# Side-chain replacements in a minibinder against an actinomycete nitroreductase

A tryptophan is the most distinctive residue of this site on a nitroreductase from Actinomycetes. It lies on a largely helical surface among aliphatic side chains, a tyrosine and two arginines. The binder has 63 residues and faces the site with two helices. All structures and outcomes described here are model predictions, and none has been checked by experiment.

Target sequence: MNPLRPVAVRIGALPWLPRYSQPIIAVDKTIQRATRGKVTLLAIAGLPSLVLTVKGRKSGVPRSTPLLCVPHDGGWLVVGSNWGHPKAPSWAINLRAADQAQVLYDGHEHAVSVRIAEGDERARLWQVLLQTWPNYALYAKRTDRVLPVFVLTSLES

Starting binder: QESEERRELGKEIVVRAAFVFLRSVKKNGSKDERREAIAIFKDLFDIFGDDAAIEILEEFDEQ

Here is the predicted structure of the unmutated complex.
Amino acid sequence: MNPLRPVAVRIGALPWLPRYSQPIIAVDKTIQRATRGKVTLLAIAGLPSLVLTVKGRKSGVPRSTPLLCVPHDGGWLVVGSNWGHPKAPSWAINLRAADQAQVLYDGHEHAVSVRIAEGDERARLWQVLLQTWPNYALYAKRTDRVLPVFVLTSLES
Amino acid sequence: QESEERRELGKEIVVRAAFVFLRSVKKNGSKDERREAIAIFKDLFDIFGDDAAIEILEEFDEQ
Repeated sequence: MNPLRPVAVRIGALPWLPRYSQPIIAVDKTIQRATRGKVTLLAIAGLPSLVLTVKGRKSGVPRSTPLLCVPHDGGWLVVGSNWGHPKAPSWAINLRAADQAQVLYDGHEHAVSVRIAEGDERARLWQVLLQTWPNYALYAKRTDRVLPVFVLTSLES
Repeated sequence: QESEERRELGKEIVVRAAFVFLRSVKKNGSKDERREAIAIFKDLFDIFGDDAAIEILEEFDEQ
């Protein structure tokens, strides 16, 4: 068990975190690009992560965001939680509008299809997600917005 | 050997990222936010055994 995981959970629970974490996110993006996704701040805490690249809905410009992920069934789960703030994160808005995206995971790039889990599937996957990042339960309580669970499936076989 | 190098690089990255974050909280945050952040990172640096980072953190707290 990675002793840094409890610290990461404490940091991730801070309701004021998003206001002060942008430089850390920028540093993490730089490290992930330089190492082709092999080194991430979340990986140091023993948490799986990926870099999601998805086109901006309005601009068409690809945008890359480091995200906590949960590997699942040969693909990945990500949650558009924005730490429970009422506004969805930009990447989630863009991903909801996209048929495809790119994932950099463990140094390898994958083209992925995108869907949102609903109903009983969402309920089951939510429990899987909470095993990796219990803060999702906290984020869900902070907002009336239903937090989207994105299922990312590799398009290559 | 390779595992130790990744561990040391990861530690350095985390410490640097922590102080970037702390400087932003000190500049723009409440006293309670600063105190909470400092407590969490003190625990983190204790895990690393990084006495230099702890000393810098304590000086940061005194300002």

At the start, the binder's first helix places Phe21 among target Trp16, Leu17, Tyr20, Ser21 and Ile24. Its second helix runs from target Trp16 toward Pro3 and Leu4, forming salt bridges with target Arg19 and Arg10. Each design makes its replacements in the best binder so far and is compared with it.

## 1. Positions 20, 21 and 28

Replacing valine 20 with glutamine, phenylalanine 21 with serine and asparagine 28 with arginine, all in the first helix, is predicted to be deleterious. Originally, Val20 touches target Pro23, Phe21 covers the patch around target Trp16, and Asn28 makes a backbone hydrogen bond with target Tyr20. The variant cannot be placed reliably on the target. Lost hydrophobic surface is a plausible cause, though the three effects cannot be separated. The starting design is kept.

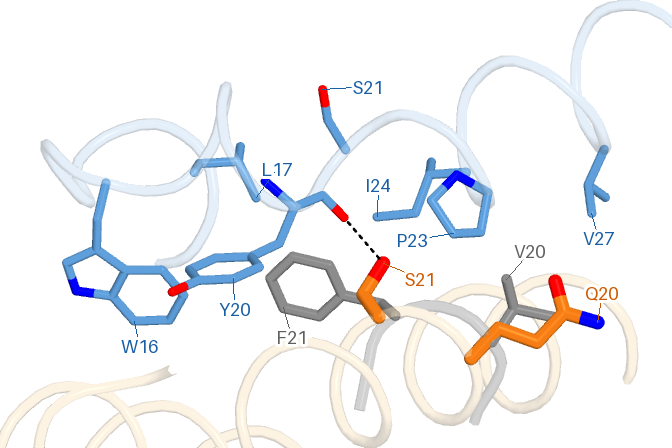
Phenylalanine 21 to serine and valine 20 to glutamine near target Trp16, Tyr20 and Pro23, with old side chains gray, new ones orange and target residues blue. In every panel, a dashed line is a polar contact in that particular model; a bond that most other predictions lack is treated as absent in the text.

## 2. Position 48

Phenylalanine 48 to leucine, in the second helix, outperforms the starting design in silico. Both side chains rest against target Leu4, so the contacts alone do not explain the gain. The smaller, branched leucine may fit this aliphatic partner more comfortably. Leu48 is carried forward.

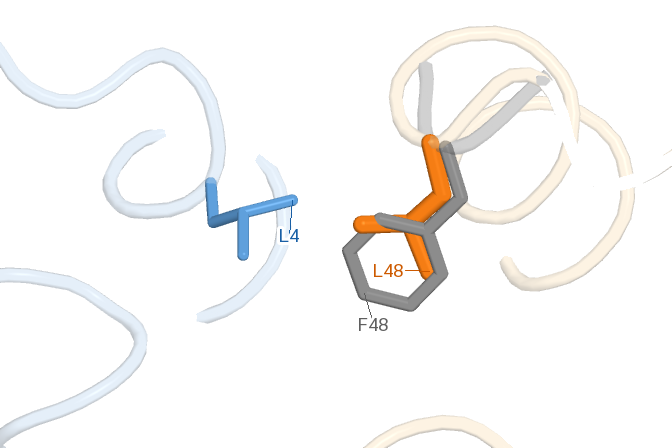
Phenylalanine 48 to leucine beside target Leu4.

## 3. Positions 10 and 44

Glycine 10 to tryptophan in the first helix, with leucine 44 to tyrosine in the second, underperforms in silico. Trp10 meets target Ile44, which glycine only grazes, and Tyr44 keeps the leucine's contacts with target Leu4 and Val7. However, binder Glu36, Ile47 and Leu48 lose their packing against target Trp16, Pro3 and Leu4, respectively. The added bulk may displace the second helix. Neither replacement is kept.

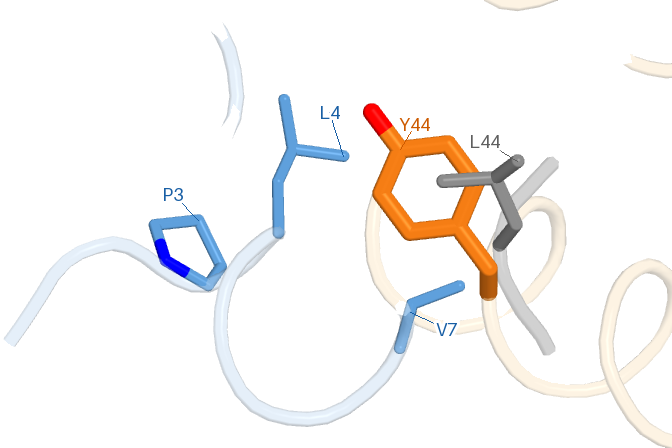
Leucine 44 to tyrosine near target Pro3, Leu4 and Val7.

## 4. Positions 21 and 39

Phenylalanine 21 to aspartate, together with alanine 39 to phenylalanine, is predicted to be strongly deleterious. Phe21 lies against target Trp16, Leu17, Tyr20 and Ile24, while Ala39 in the second helix just reaches target Arg10. No dependable binding arrangement emerges for the variant, which is discarded. Burying a carboxylate in a nonpolar patch is likely to be costly, although Phe39 may also contribute.

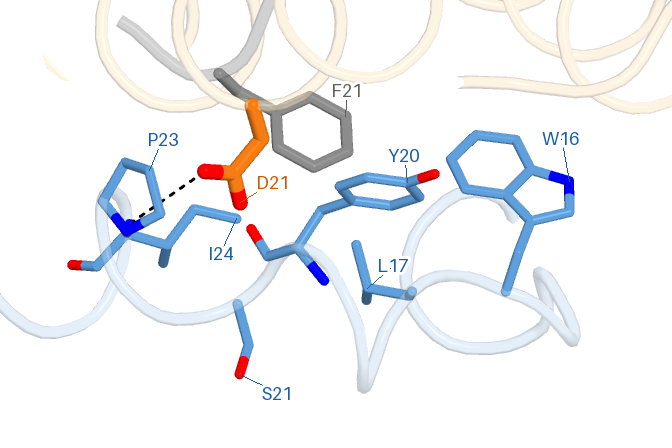
Phenylalanine 21 to aspartate by target Trp16, Leu17, Tyr20 and Ile24.

## 5. Positions 1 and 10

With glutamine 1 changed to serine and glycine 10 to phenylalanine, the binder outperforms the best design so far in silico. Position 1, at the amino terminus, has no persistent target contact in either form. Phe10 reaches target Val39 and Ile44, adding nonpolar contact where glycine offers almost none. This is the likelier source of the gain, but it is not isolated. Both replacements are retained.

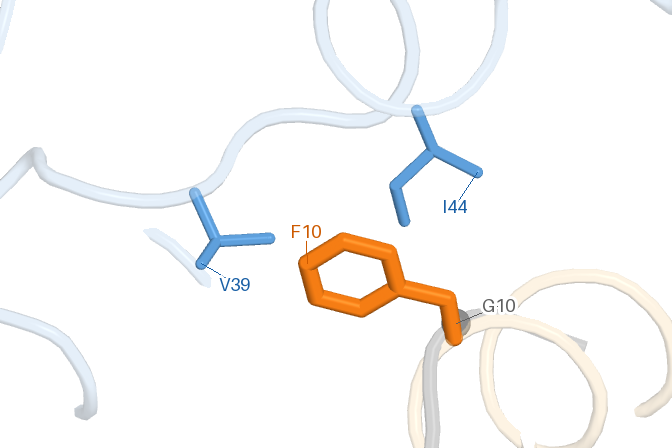
Glycine 10 to phenylalanine beside target Val39 and Ile44.

## 6. Positions 10, 21 and 44

The combination of phenylalanine 10 to histidine, phenylalanine 21 to leucine and leucine 44 to methionine is predicted to be beneficial. His10 keeps target Ile44 but releases Val39, and Met44 touches target Val7 as leucine does. Leu21 retains target Leu17, Tyr20 and Ile24 but leaves Trp16, which now meets binder Ala37 and no longer packs against binder Glu36. These shifts offer no clear explanation for the gain. All three replacements are carried forward.

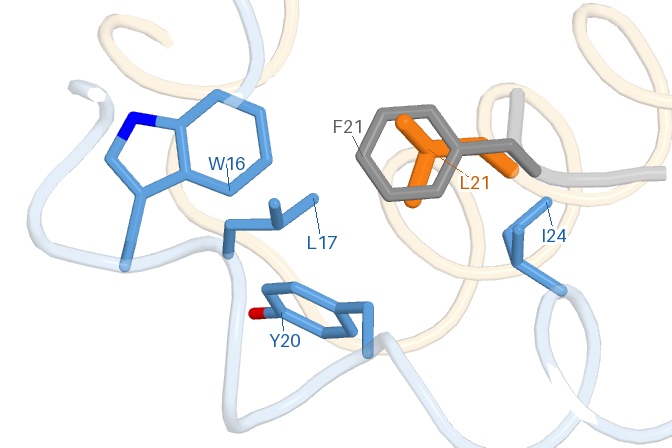
Phenylalanine 21 to leucine near target Trp16, Leu17, Tyr20 and Ile24.

## 7. Positions 37 and 47

Alanine 37 to isoleucine and isoleucine 47 to leucine, both in the second helix, are together predicted to be neutral. Each stays aliphatic and keeps its partner, target Trp16 and Pro3, respectively. Elsewhere, contacts around target Tyr20 rearrange, while binder Ile13 and Phe41 lose target Ile31 and Ile11. Gains and losses may cancel, and the best design so far stands.

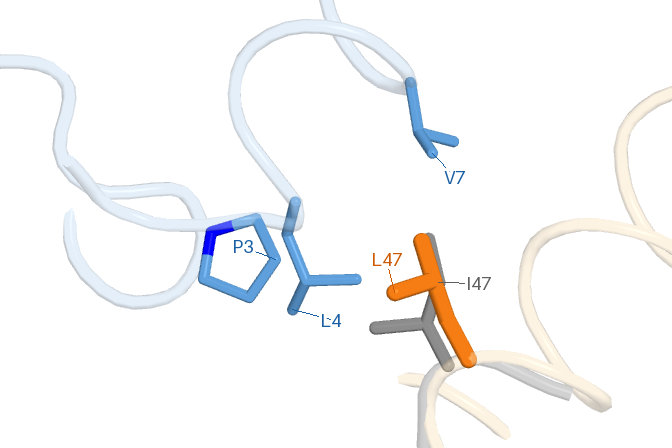
Isoleucine 47 to leucine near target Pro3, Leu4 and Val7.

## 8. Positions 24, 33 and 37

A design with serine 24 to glutamate, glutamate 33 to phenylalanine and alanine 37 to arginine underperforms in silico. Beforehand, Ser24 in the first helix touches target Tyr20, and Ala37 touches target Trp16. Glu33 lies against that tryptophan, forms a salt bridge with target Arg19 and hydrogen-bonds to target Tyr20. None of the new side chains holds a stable contact, and the binder shifts, with its Glu36 taking over the salt bridge and its Ile13, Val14 and Val20 losing hydrophobic contacts. The original residues apparently help set the binder's position, and they are kept.

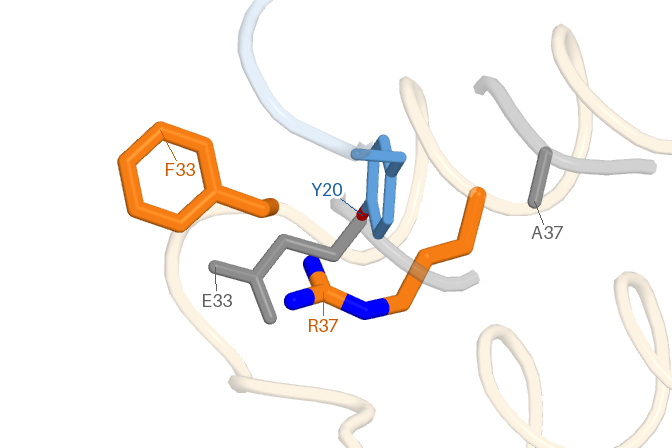
Glutamate 33 to phenylalanine and alanine 37 to arginine near target Tyr20, with the old binder laid onto the new pose.

## 9. Positions 24 and 34

Changing both serine 24 and arginine 34 to leucine is predicted to be beneficial. Leu24 keeps the serine's contact with target Tyr20 and adds Pro23, while binder Val20 withdraws from target Pro23, Ile24 and Val27. Position 34, in the second helix, has no lasting contact before or after. A leucine against two rings is a reasonable source of the gain, though an indirect effect of Leu34 is possible. Both are adopted.

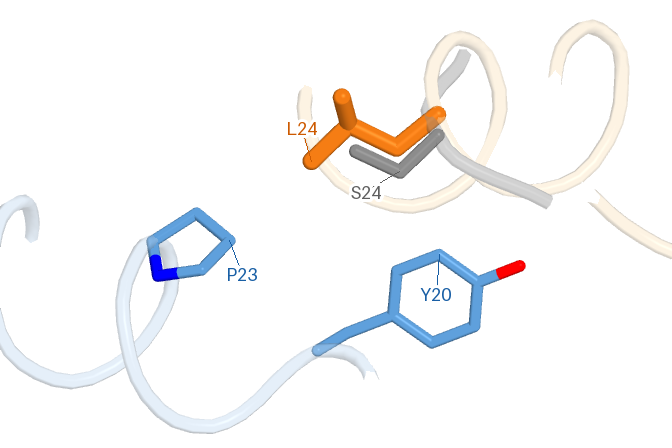
Serine 24 to leucine beside target Tyr20 and Pro23.

## 10. Positions 28 and 36

Asparagine 28 to aspartate, with glutamate 36 to tryptophan, underperforms by a wide margin in silico. Position 28 only brushes target Tyr20 in either form. In the second helix, Trp36 keeps contact with target Leu14 but loses the glutamate's hydrogen bond to target Trp16. An indole cannot substitute for a carboxylate as an acceptor, which may explain part of the decline. The pair is dropped.

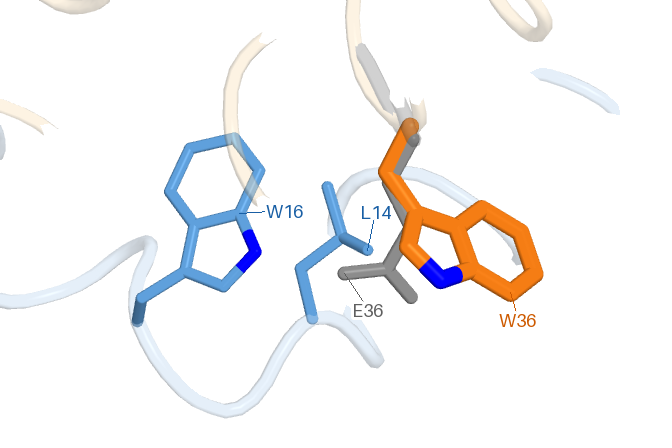
Glutamate 36 to tryptophan near target Leu14 and Trp16.

## 11. Positions 21 and 48

Leucine 21 to tyrosine plus leucine 48 to phenylalanine is predicted to be strongly deleterious. Leu21 by now contacts only target Tyr20, whereas Tyr21 also reaches target Trp16, Leu17, Ser21 and Ile24. Phe48 still meets target Leu4. Broader contact thus does not ensure a better design: the tyrosine hydroxyl may be poorly accommodated, and Phe48 reverses the gain of design 2. Both leucines stay.

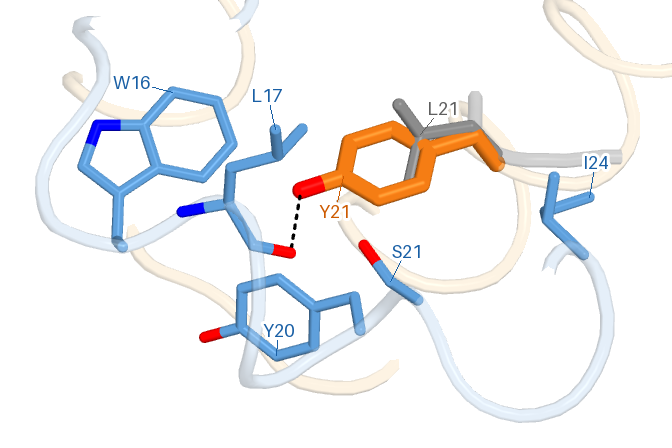
Leucine 21 to tyrosine among target Trp16, Leu17, Tyr20, Ser21 and Ile24.

## 12. Positions 40 and 41

In the second helix, isoleucine 40 to glutamine with phenylalanine 41 to tryptophan underperforms in silico. Gln40 keeps target Arg10 and Ile11 and adds a hydrogen bond to the arginine, but loses target Leu14. Trp41 touches target Ile11, as phenylalanine does. The hydrogen bond and some new packing elsewhere seem not to offset a polar residue in a hydrophobic position, or the larger ring beside it. Neither is retained.

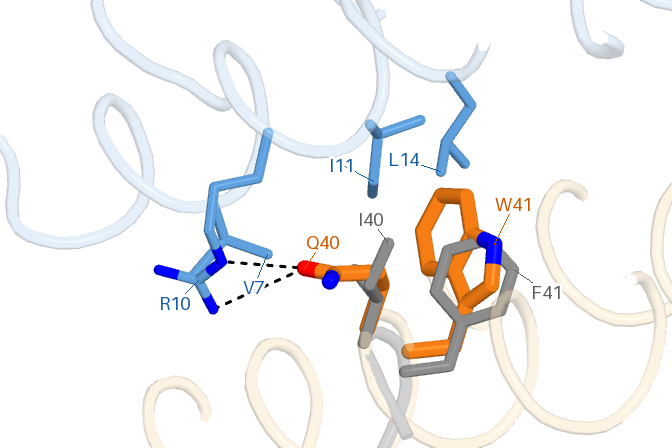
Isoleucine 40 to glutamine and phenylalanine 41 to tryptophan near target Arg10, Ile11 and Leu14.

## 13. Position 21

On its own, leucine 21 to phenylalanine is predicted to be neutral. The ring extends contact from target Tyr20 to Trp16, Leu17 and Ile24 without a net benefit. Either hydrophobic side chain appears adequate, which suggests that the gain in design 6 depends on its other replacements. Leu21 remains.

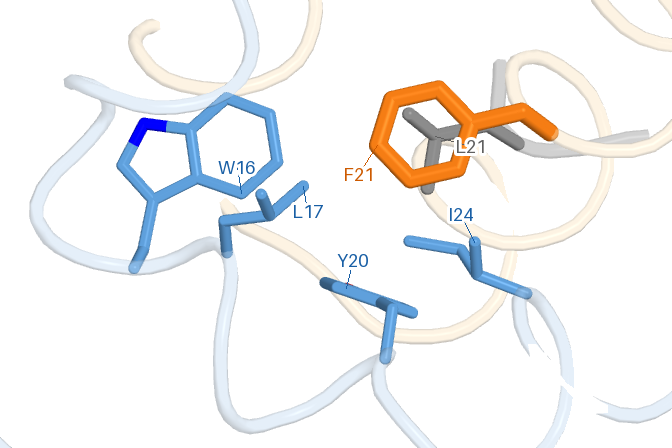
Leucine 21 to phenylalanine by target Trp16, Leu17, Tyr20 and Ile24.

## 14. Position 29

Glycine 29 to alanine, in the loop between the binder's helices, is predicted to be deleterious. Only a faint contact with target Tyr20 disappears, which hardly accounts for the result. The turn may need a backbone conformation that glycine adopts more readily. Gly29 is kept.

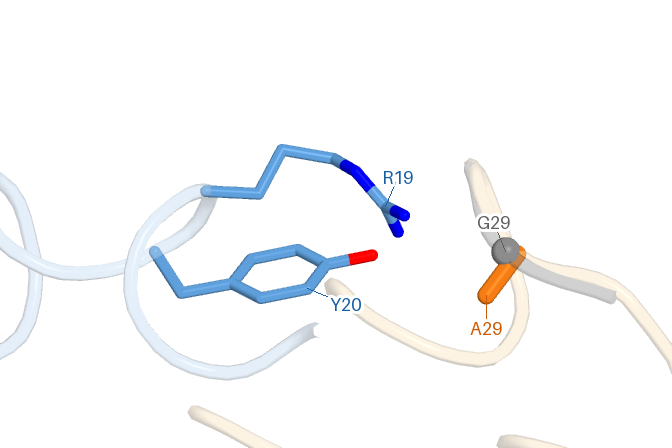
Glycine 29 to alanine near target Arg19 and Tyr20.

## 15. Position 28

Asparagine 28 to lysine performs on a par with the best design so far in silico. Both residues only skim target Tyr20 from the end of the first helix, so this peripheral position seems able to accept a positive charge. The replacement is not carried forward.

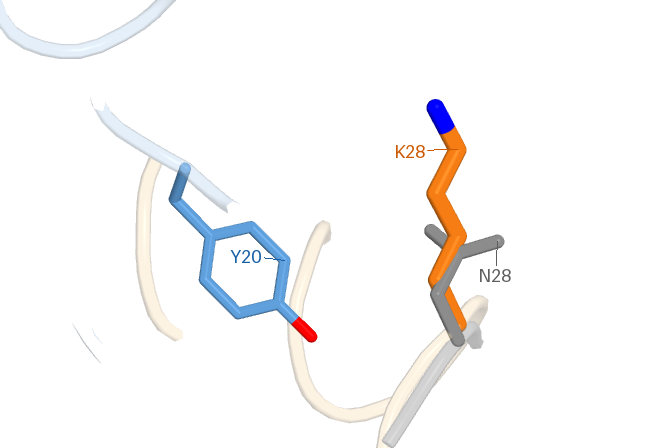
Asparagine 28 to lysine near target Tyr20.

## 16. Positions 25, 41 and 47

Valine 25 to lysine, phenylalanine 41 to glutamate and isoleucine 47 to leucine are jointly predicted to be strongly deleterious. The original residues contact target Trp16 and Tyr20 (Val25, first helix), Ile11 (Phe41), and Pro3 and Leu4 (Ile47). The variant's placement is too uncertain to assign contacts. Since Leu47 is tolerated in design 7, the two charges at hydrophobic positions are the likelier cause. All three are rejected.

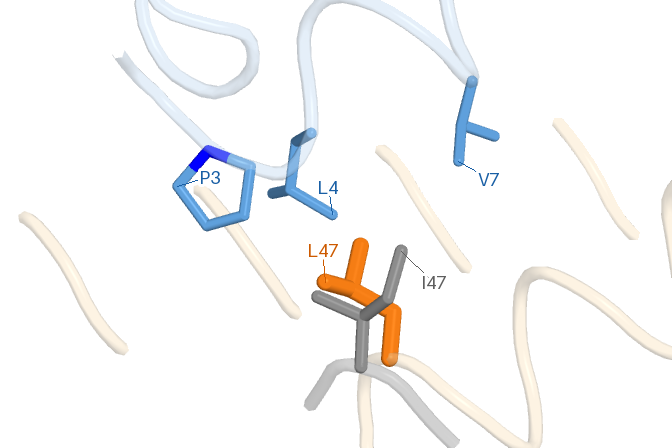
Isoleucine 47 to leucine by target Pro3, Leu4 and Val7.

## 17. Positions 24 and 36

Leucine 24 to methionine with glutamate 36 to asparagine underperforms in silico. Met24 preserves the contacts with target Tyr20 and Pro23, but the shorter Asn36 scarcely reaches target Leu14 and Trp16 and loses the hydrogen bond. As in design 10, this points to Glu36 without isolating it. Neither replacement is kept.

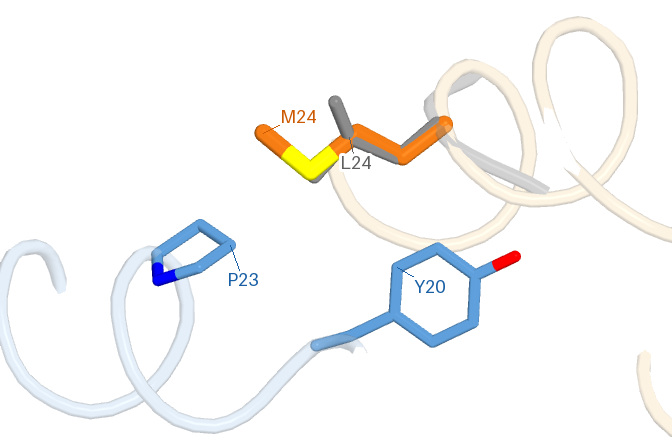
Leucine 24 to methionine beside target Tyr20 and Pro23.

## Final design and target preferences

Design 9 is the best overall. It far outperforms the starting binder in silico and has a confidently predicted interface. Its new residues are Ser1, His10, Leu21, Leu24, Leu34, Met44 and Leu48.

Final binder: SESEERRELHKEIVVRAAFVLLRLVKKNGSKDELREAIAIFKDMFDILGDDAAIEILEEFDEQ

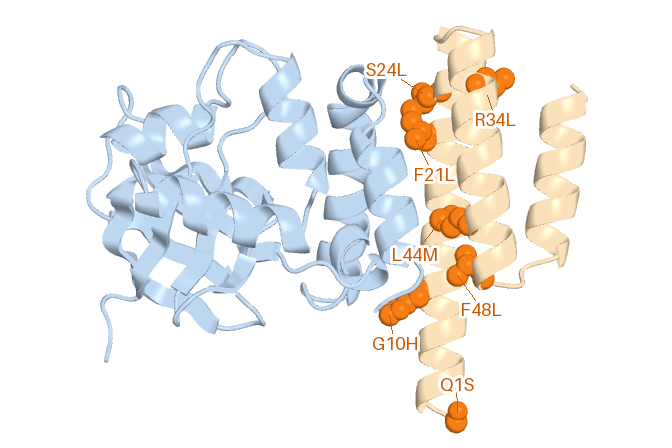
The final complex, with the target pale blue, the binder pale orange and side chains that differ from the start as orange spheres.

The predictions favor a mostly hydrophobic binder face with a few well-placed carboxylates. On the first helix, leucine or phenylalanine at 21, leucine at 24 and valine at 25 cover the region of target Trp16, Tyr20 and Pro23, while His10, Ile13 and Val14 meet target Ile44. On the second, Ala37 touches target Trp16, Ile40 and Phe41 cover target Ile11, and Met44, Ile47 and Leu48 meet target Pro3, Leu4 and Val7. Binder Glu33 and Asp43 pair with target Arg19 and Arg10, and binder Glu36 accepts a hydrogen bond from target Trp16.

Single replacements give the firmest evidence, favoring leucine over phenylalanine at binder position 48 and glycine over alanine at 29. Combined replacements suggest avoiding polar or charged residues at 21, 25, 40 and 41, the loss of either glutamate at 33 or 36, and large aromatics at 10 and 44 together. Against this target, the predictions favor side chains that match the local shape and polarity over those that merely touch more residues.